Fitting a nanobody to a bacterial pyridoxamine 5'-phosphate oxidase domain protein

A site that mixes charged side chains, hydrophobic patches and accessible backbone poses an awkward chemical problem: a binder has to cover the greasy parts without leaving buried polar groups unpaired. The site here is on a bacterial pyridoxamine 5'-phosphate oxidase N-terminal domain-containing protein, and the binder is a nanobody (VHH). All structures and binding effects below are computed, not measured.

Target sequence: MNLYELFQQPGLGVMATAAPDGSVNTAVYARPHLIDETTLVWGMTDGRTVRNIARNPHASFLFKAGTPGFSGVRLALELIRTEEEGEMLAHIKENAETLVGPGTGNAVTHAAWFRVVEVRPLI

Starting nanobody: QLQLVESGGGLVQAGGSLRLSCTASGSNYDMGWFRQGPGKEREFVAYIRSIGGRTYYADSVKGRFTISRDNAKNTLYLQMNSLKSEDTAVYYCAADIFSGHQAEKVWGKGTRVTVSS

A model of the two together, with the target as the first chain:
């Protein structure tokens, strides 16, 4: 199953990031915008995930599909860039307004672009 | 609430063509087509990004099916050519809504396509 097909499914996603001193953070993230086989984008609030990737471009994304069992992946990611303006961020802000409600798009401050470095099975 | 309505399904002879439409009550979503054949699980067919318009296809339909959209009409299309009996399925329109922490896929009710020999 390729990433494109996998990310057509609902599931639980966890983004792991680290500060330069090695302290680790995890946060819940949904399946990403899949740009191509190796390029992913998430909208992010101005929180610990964004602060970590600004100083340490490595991230790990674990995705468990919502079906019973352990279908999913672990992705090793490297940050390509973050955008604080532009078409992709505007699109994600609009989606937040649709999903959560009026005013929630303002909390999405970054579009974070990642390269997929490695794809590993969930277990 | 986002609503999706498919149309254009029907009976067609093998080798023939059919065009499906999906009208959305809003715009600016990544959208796609999925299908479920008799006794099978729902499978991916084609997908189009809202930004940039990049398209993706399942290997089984590449070269035969074309996904497109008309943003002015909030309408997604699937042009199906060179149809085969294995293309018989209920075809579903879907829209993806992503915000980062949350995502949702909204489904239409489906339109039936039957390909006869």
């Amino acid at each position: 199953m390729n990433l494109y097909e996998l990310f057509q499914q609902p599931g639980l996603g966890v983004m792991a990031t680290a500060a330069p001193d090695g302290s680790v953070n995890t946060a819940v993230y949904a399946r990403p915008h899949l740009i191509d086989e190796t390029t992913l984008v998430w909208g992010m609030t101005d929180g610990r995930t964004v602060r970590n990737i600004a100083r340490n471009p490595h991230a790990s994304f674990l995705f468990k599909a919502g079906t019973p069992g352990f279908s999913g992946v672990r992705l090793a990611l490297e940050l390509i860039r973050t955008e604080e303006e532009g078409e992709m961020l505007a699109h994600i802000k609009e989606n937040a307004e649709t999903l959560v409600g009026p005013g929630t798009g303002n909390a999405v401050t970054h579009a974070a672009w990642f390269r997929v470095v490695e794809v590993r099975p969930l277990i | 609430q986002l609503q999706l309505v498919e149309s254009g399904g029907g009976l067609v002879q093998a080798g023939g063509s059919l065009r499906l439409s999906c009208t959305a009550s809003g715009s600016n979503y990544d959208m796609g087509w999925f299908r479920q054949g008799p006794g099978k699980e729902r499978e991916f067919v084609a997908y189009i990004r809202s930004i940039g318009g990049r398209t993706y296809y399942a290997d089984s339909v590449k070269g035969r099916f074309t996904i497109s959209r008309d943003n002015a009409k909030n309408t997604l299309y699937l042009q199906m050519n060179s149809l085969k009996s294995e293309d018989t399925a209920v075809y579903y329109c879907a829209a993806d809504i992503f915000s980062g922490h949350q995502a949702e896929k909204v489904w239409g009710k489906g339109t039936r396509v039957t390909v006869s020999s």

Numbering is sequential along each chain and follows no antibody scheme. Each variant is made from and compared with the parent sequence, meaning the best design up to that point.

1. Asp30Ile has a strongly negative predicted effect. The binder's Asp30 only grazes target His33 and His91, yet with isoleucine the complex cannot be modelled reliably. Such light contacts do not explain so large a loss, and aspartate stays.

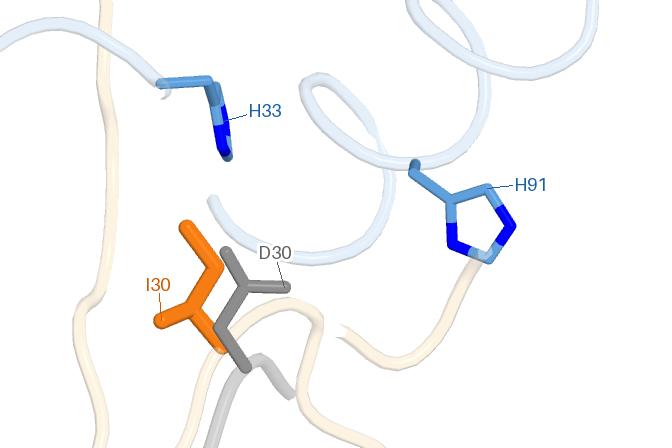
Asp30Ile, with the old side chain in gray, the new one in orange, and target His33 and His91 in blue. In every panel, a dashed line is a polar contact in that particular model; a bond that most other predictions lack is treated as absent in the text.

2. For Gly100Val, the predicted effect is positive. The backbone hydrogen bond to target Ala30 survives, and the new side chain settles against target Tyr29, Gly43, Met44 and Val108, although binder His101 loses its contact with that tyrosine. Valine probably fills space that glycine leaves empty, burying nonpolar surface. This variant becomes the parent sequence.

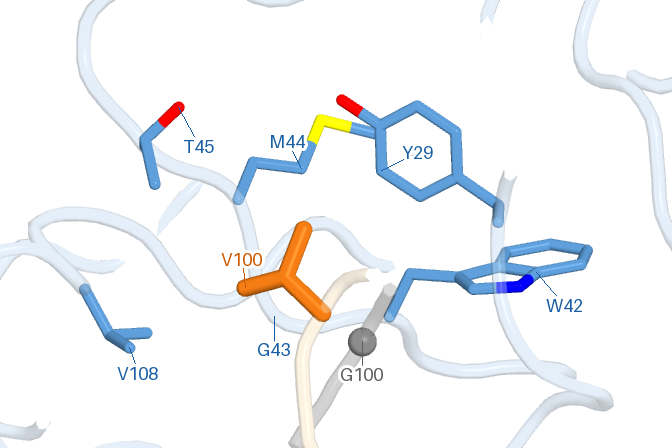
Gly100Val among target Tyr29, Trp42, Gly43, Met44, Thr45 and Val108.

3. Ser99Phe gives a negative predicted effect and is dropped. The binder's serine lies against Ala96 in a target helix. A phenyl ring may be too bulky there, though the variant has no dependable binding geometry to confirm this.

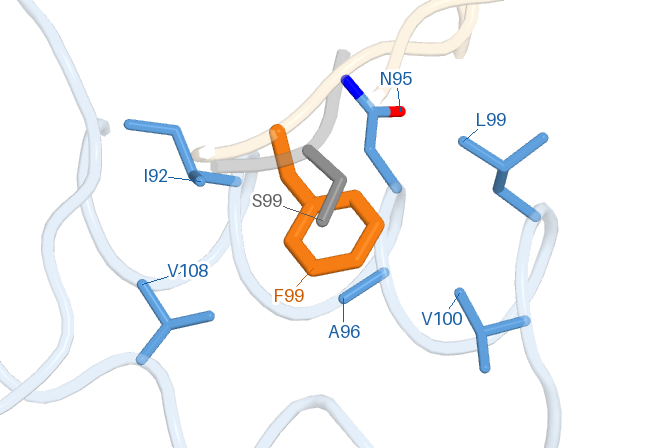
Ser99Phe near target Ile92, Asn95, Ala96 and Leu99.

4. With Gln102Leu, the predicted effect is about neutral. Glutamine rests on target Leu99, whereas leucine only skims Leu99 and Ala30; elsewhere, binder Tyr29 gains contact with target Thr98. Extra hydrophobicity seems to offer little without a close fit, and the parent sequence keeps glutamine.

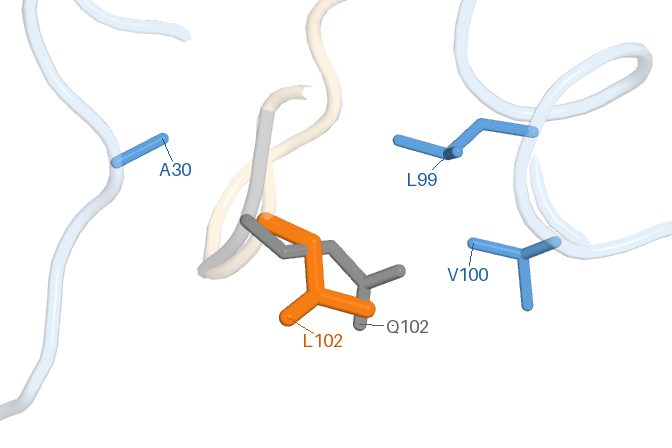
Gln102Leu beside target Ala30, Leu99 and Val100.

5. The predicted effect of Asp96Ile is strongly negative. Binder Asp96 forms a salt bridge with target Arg31, which a hydrocarbon side chain cannot do. The variant has no trustworthy placement on the target, plausibly because that charge pairing is gone.

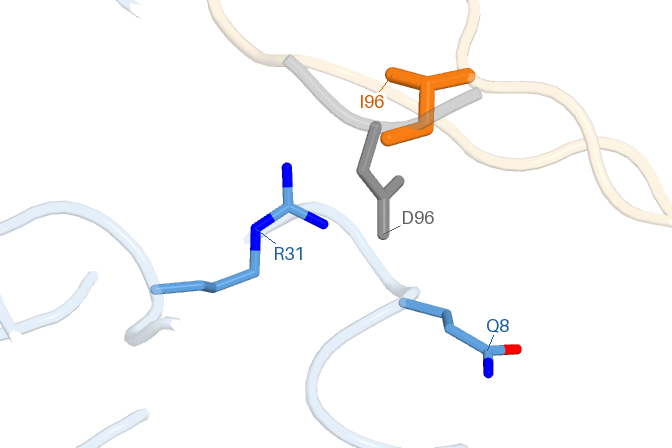
Asp96Ile with target Gln8 and Arg31.

6. Asp96Pro also has a strongly negative predicted effect. Proline removes the carboxylate that pairs with target Arg31 and restricts the backbone as well, and the binding mode is again uncertain. The lost charge is the simplest explanation shared with isoleucine, and Asp96 stays.

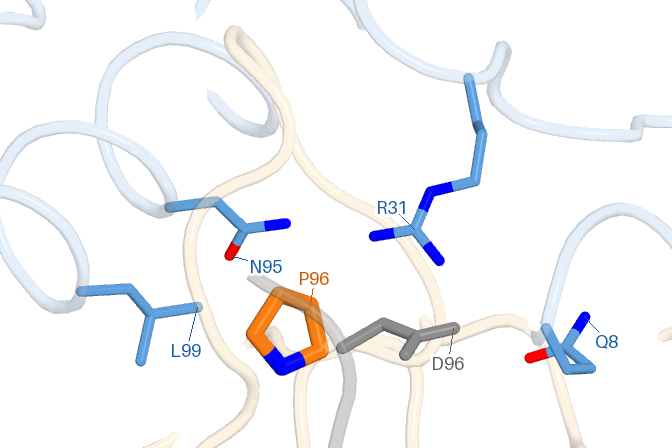
Asp96Pro with target Gln8, Arg31, Asn95 and Leu99.

7. For Lys105Ser, the predicted effect is negative. The binder's lysine lies along target Gln8 and hydrogen bonds to it, but also sits near the like charge of target Arg31. Serine removes that repulsion yet yields no reliable complex, perhaps because it is too short to reach Gln8. Lysine is retained.

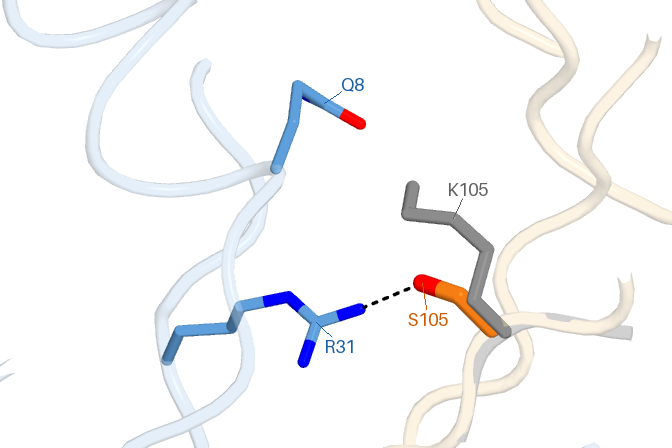
Lys105Ser near target Gln8 and Arg31.

8. Ile51Gln and Lys105Gln together have a strongly negative predicted effect. In the parent sequence, Ile51 leans on the helical target residues Glu87, Met88 and His91, while Lys105 engages target Gln8. Glutamine could disturb either patch, but the bound arrangement is uncertain and the blame cannot be divided. Neither mutation is kept.

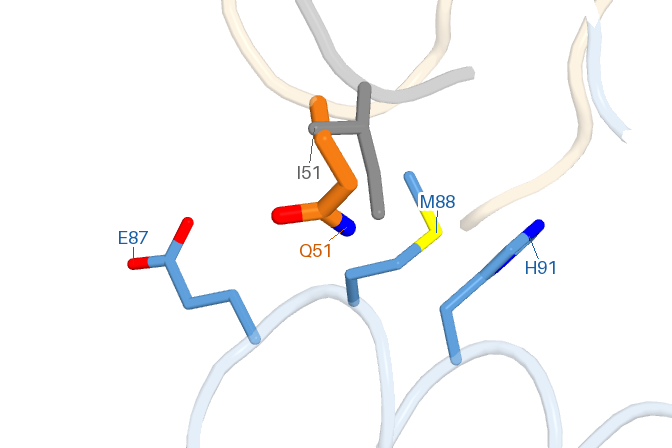
Ile51Gln beside target Glu87, Met88 and His91.

9. Lys105Arg produces a negative predicted effect. Arginine preserves the contacts with target Gln8 and adds a hydrogen bond to its backbone, while remaining close to target Arg31. The contacts alone do not explain the decline, although the larger cationic group may be harder to accommodate. The parent sequence stands.

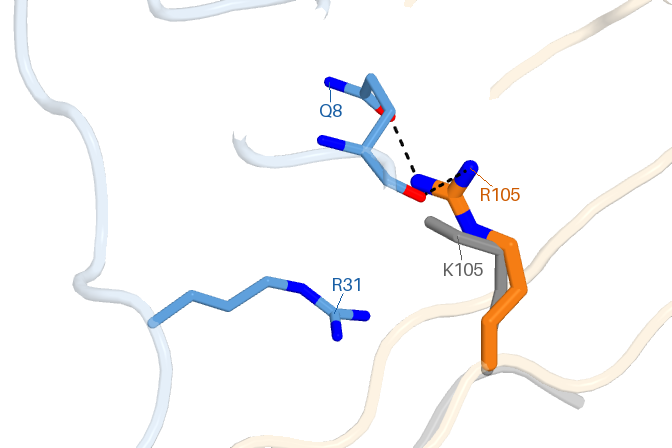
Lys105Arg with target Gln8 and Arg31.

10. Glu104Asp is roughly neutral in its predicted effect. Either acid touches target Leu99, so the shorter side chain appears adequate, although binder Lys105 no longer lies snugly against target Gln8. Glutamate is carried forward.

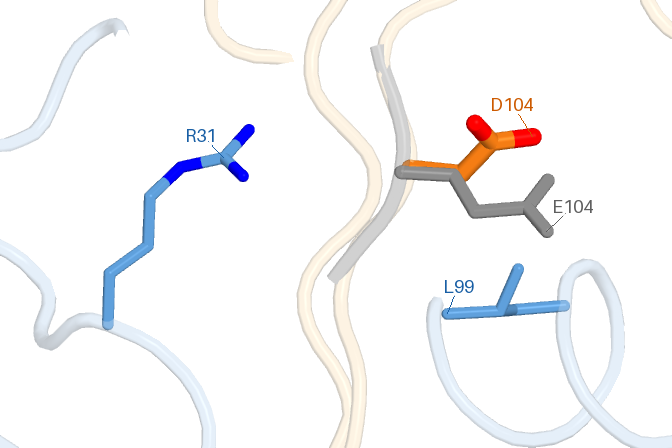
Glu104Asp near target Arg31 and Leu99.

11. His101Arg makes essentially no predicted difference. Both residues hydrogen bond to the backbone of target Val28, suggesting that quite different shapes can serve if they supply this bond. Histidine remains in the parent sequence.

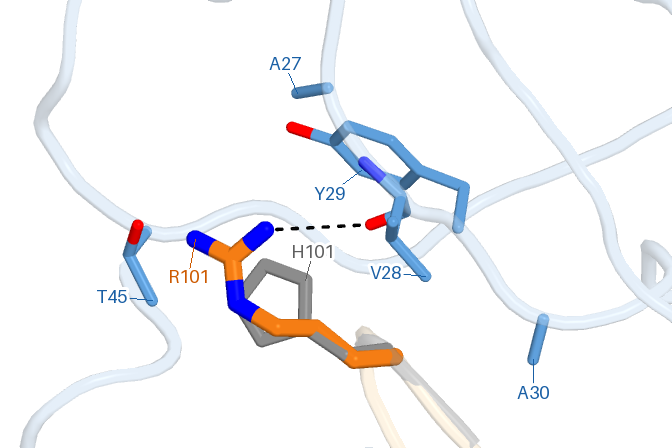
His101Arg with target Ala27, Val28, Tyr29, Ala30 and Thr45.

12. When Phe98Met is combined with Ala103Leu, the predicted effect is strongly negative. Binder Phe98 covers target Arg31, Pro32 and His33 and bonds through its backbone to target Asn95, while binder Ala103 also touches Arg31. No convincing complex emerges for the pair, and both are discarded. Leucine might crowd Arg31, but neither mutation is tested alone.

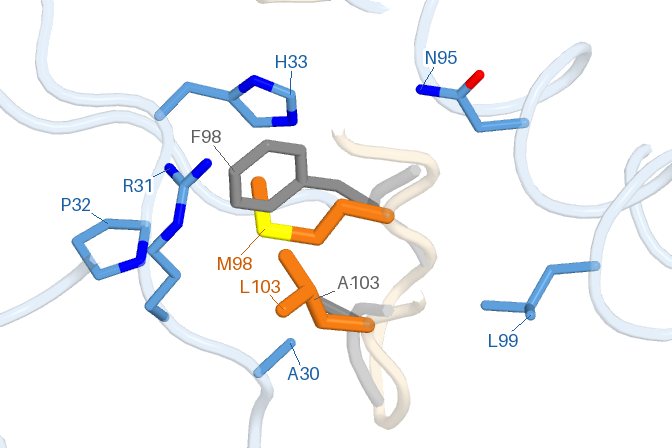
Phe98Met and Ala103Leu around target Arg31, Pro32, His33 and Asn95.

13. Ile97Leu has a positive predicted effect and enters the parent sequence. Both isomers contact Asn95, Thr98 and Leu99 on a target helix, so no new partner accounts for the gain. Moving the branch point away from the backbone may allow a more comfortable fit.

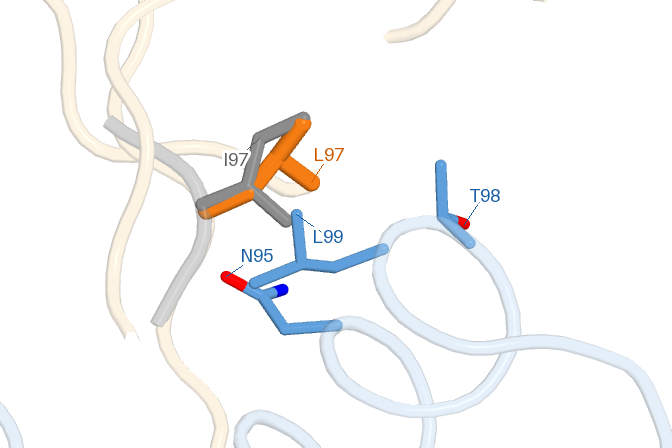
Ile97Leu against target Asn95, Thr98 and Leu99.

14. For Phe98Asn, the predicted effect is positive. Asparagine replaces the ring's packing against target Arg31 and Pro32 with hydrogen bonds to their backbone. It still touches target His33, and its own backbone now bonds to His33 as well as target Asn95. Binder Asn28 and Tyr29 gain hydrogen bonds to target His91 and Thr98, respectively, while binder Arg54 loses contact with target Asp36 and binder Leu97 with target Asn95. Better polar pairing may outweigh the lost packing, and the mutation is carried forward.

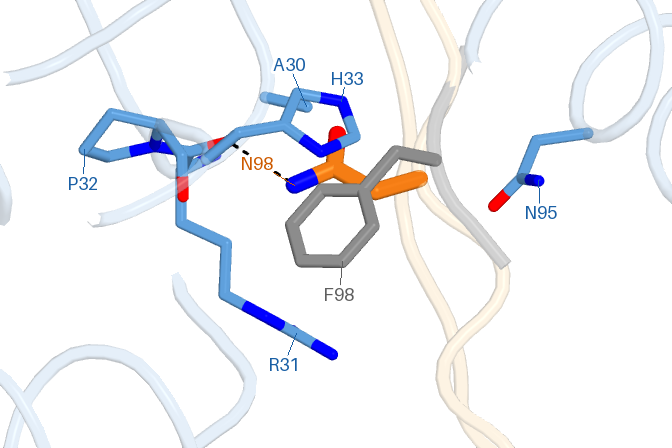
Phe98Asn with target Ala30, Arg31, Pro32, His33 and Asn95.

15. Tyr29Trp with Asn98Ile gives a positive predicted effect, and both join the parent sequence. Tryptophan gives up tyrosine's hydrogen bond to target Thr98 but spreads across target Glu94 and Thr98. Isoleucine loses asparagine's side-chain hydrogen bonds, lies against target Arg31 and His33, and keeps the backbone bonds to His33 and Asn95. Binder Lys105 gains a bond to the backbone of target Gln8, while binder Asn28 loses its bonding to target His91. Broader nonpolar contact may be responsible, but neither mutation can be credited separately.

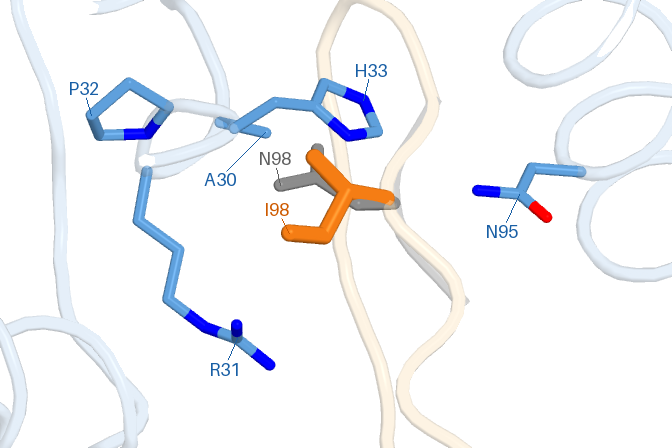
Asn98Ile with target Ala30, Arg31, Pro32, His33 and Asn95.

16. The predicted effect of Asp96Trp is strongly negative. A bulky neutral ring replaces the salt-bridge partner of target Arg31, and the nanobody can no longer be placed with confidence. Isoleucine, proline and tryptophan differ greatly in shape, which points to the missing charge as their common problem. Aspartate stays.

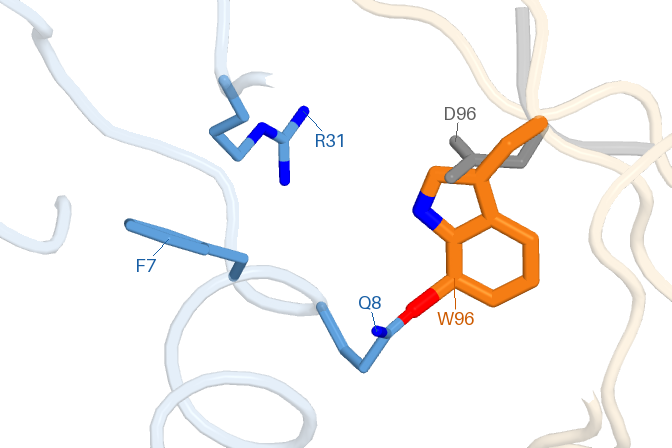
Asp96Trp near target Phe7, Gln8 and Arg31.

17. His101Asn has a strongly negative predicted effect and is not kept. Asparagine touches target Val28 but lacks the hydrogen bond to its backbone that histidine and arginine both make, probably for want of reach. Other shifts may contribute: for example, binder Ile98 loses contact with target Arg31, and binder Arg49 trades contact with target Ile35 for a bond to the backbone of target Leu34.

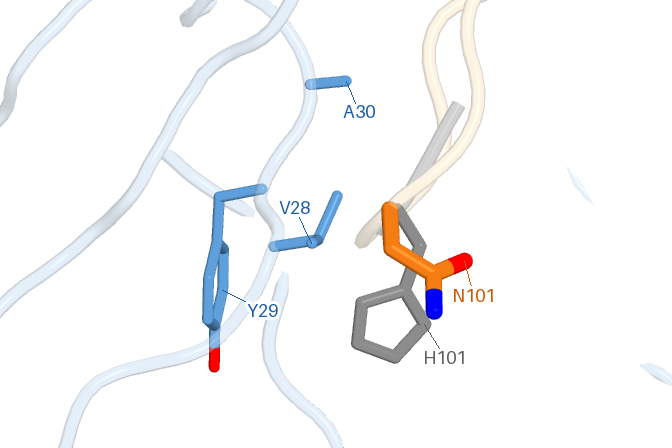
His101Asn beside target Val28, Tyr29 and Ala30.

18. With Asp30Glu, the predicted effect is strongly negative. The longer acid hydrogen bonds to target His33 and His91, which aspartate hardly reaches, and binder Ser50 also gains a bond to His91. These gains do not explain the result. Since isoleucine fares badly too, Asp30 may help shape its own loop, and it is retained.

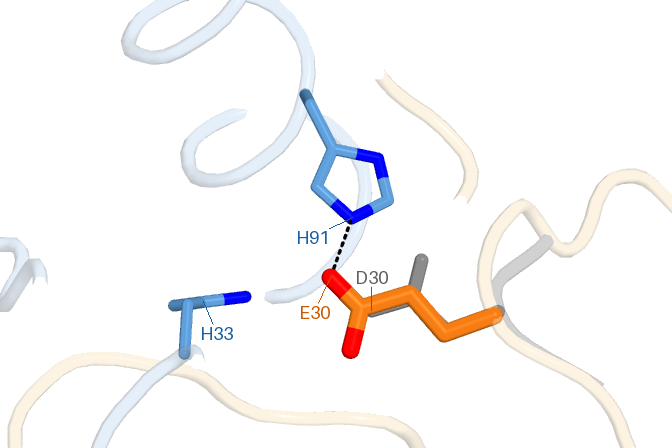
Asp30Glu with target His33 and His91.

The best design overall is variant 15, which carries Tyr29Trp, Ile97Leu, Phe98Ile and Gly100Val relative to the start. Their combined predicted effect is strongly positive, and the interface is modelled with confidence.

Final nanobody: QLQLVESGGGLVQAGGSLRLSCTASGSNWDMGWFRQGPGKEREFVAYIRSIGGRTYYADSVKGRFTISRDNAKNTLYLQMNSLKSEDTAVYYCAADLISVHQAEKVWGKGTRVTVSS

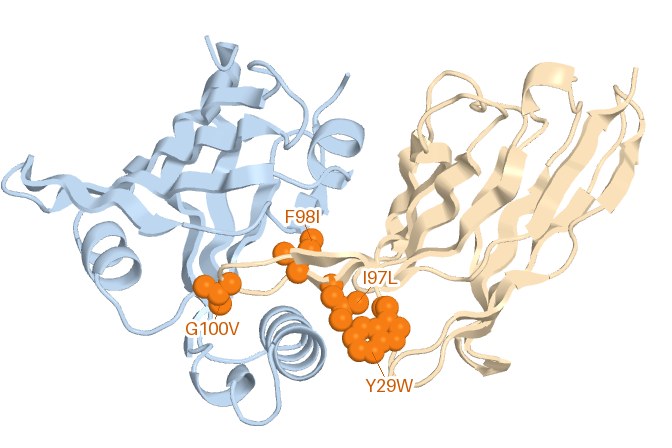
The whole final complex, with the target in pale blue, the binder in pale orange and the side chains that differ from the start as orange spheres.

The predictions favor a binder whose interface centers on residues 96 to 105. Its polar anchors are Asp96, paired with target Arg31, and a donor at 101 long enough to reach the backbone of target Val28, either histidine or arginine. Between them, the preferred residues are leucine at 97 against the target helix, a small serine at 99, and valine at 100 against target Tyr29, Gly43, Met44 and Val108. Position 98 needs no aromatic ring: asparagine serves, as does isoleucine alongside binder Trp29, and both bond through their backbone to target His33 and Asn95.

Around that core, the models favor keeping the binder's Asp30 and Lys105. Binder Ile51 and Ala103 are sensible to retain, though each is changed only in a double mutation, while leucine at 102 and aspartate at 104 are tolerated. The predictions argue against removing the charge at 96, adding a large ring at 99, shortening the donor at 101, or lengthening the acid at 30, even though that last change adds hydrogen bonds.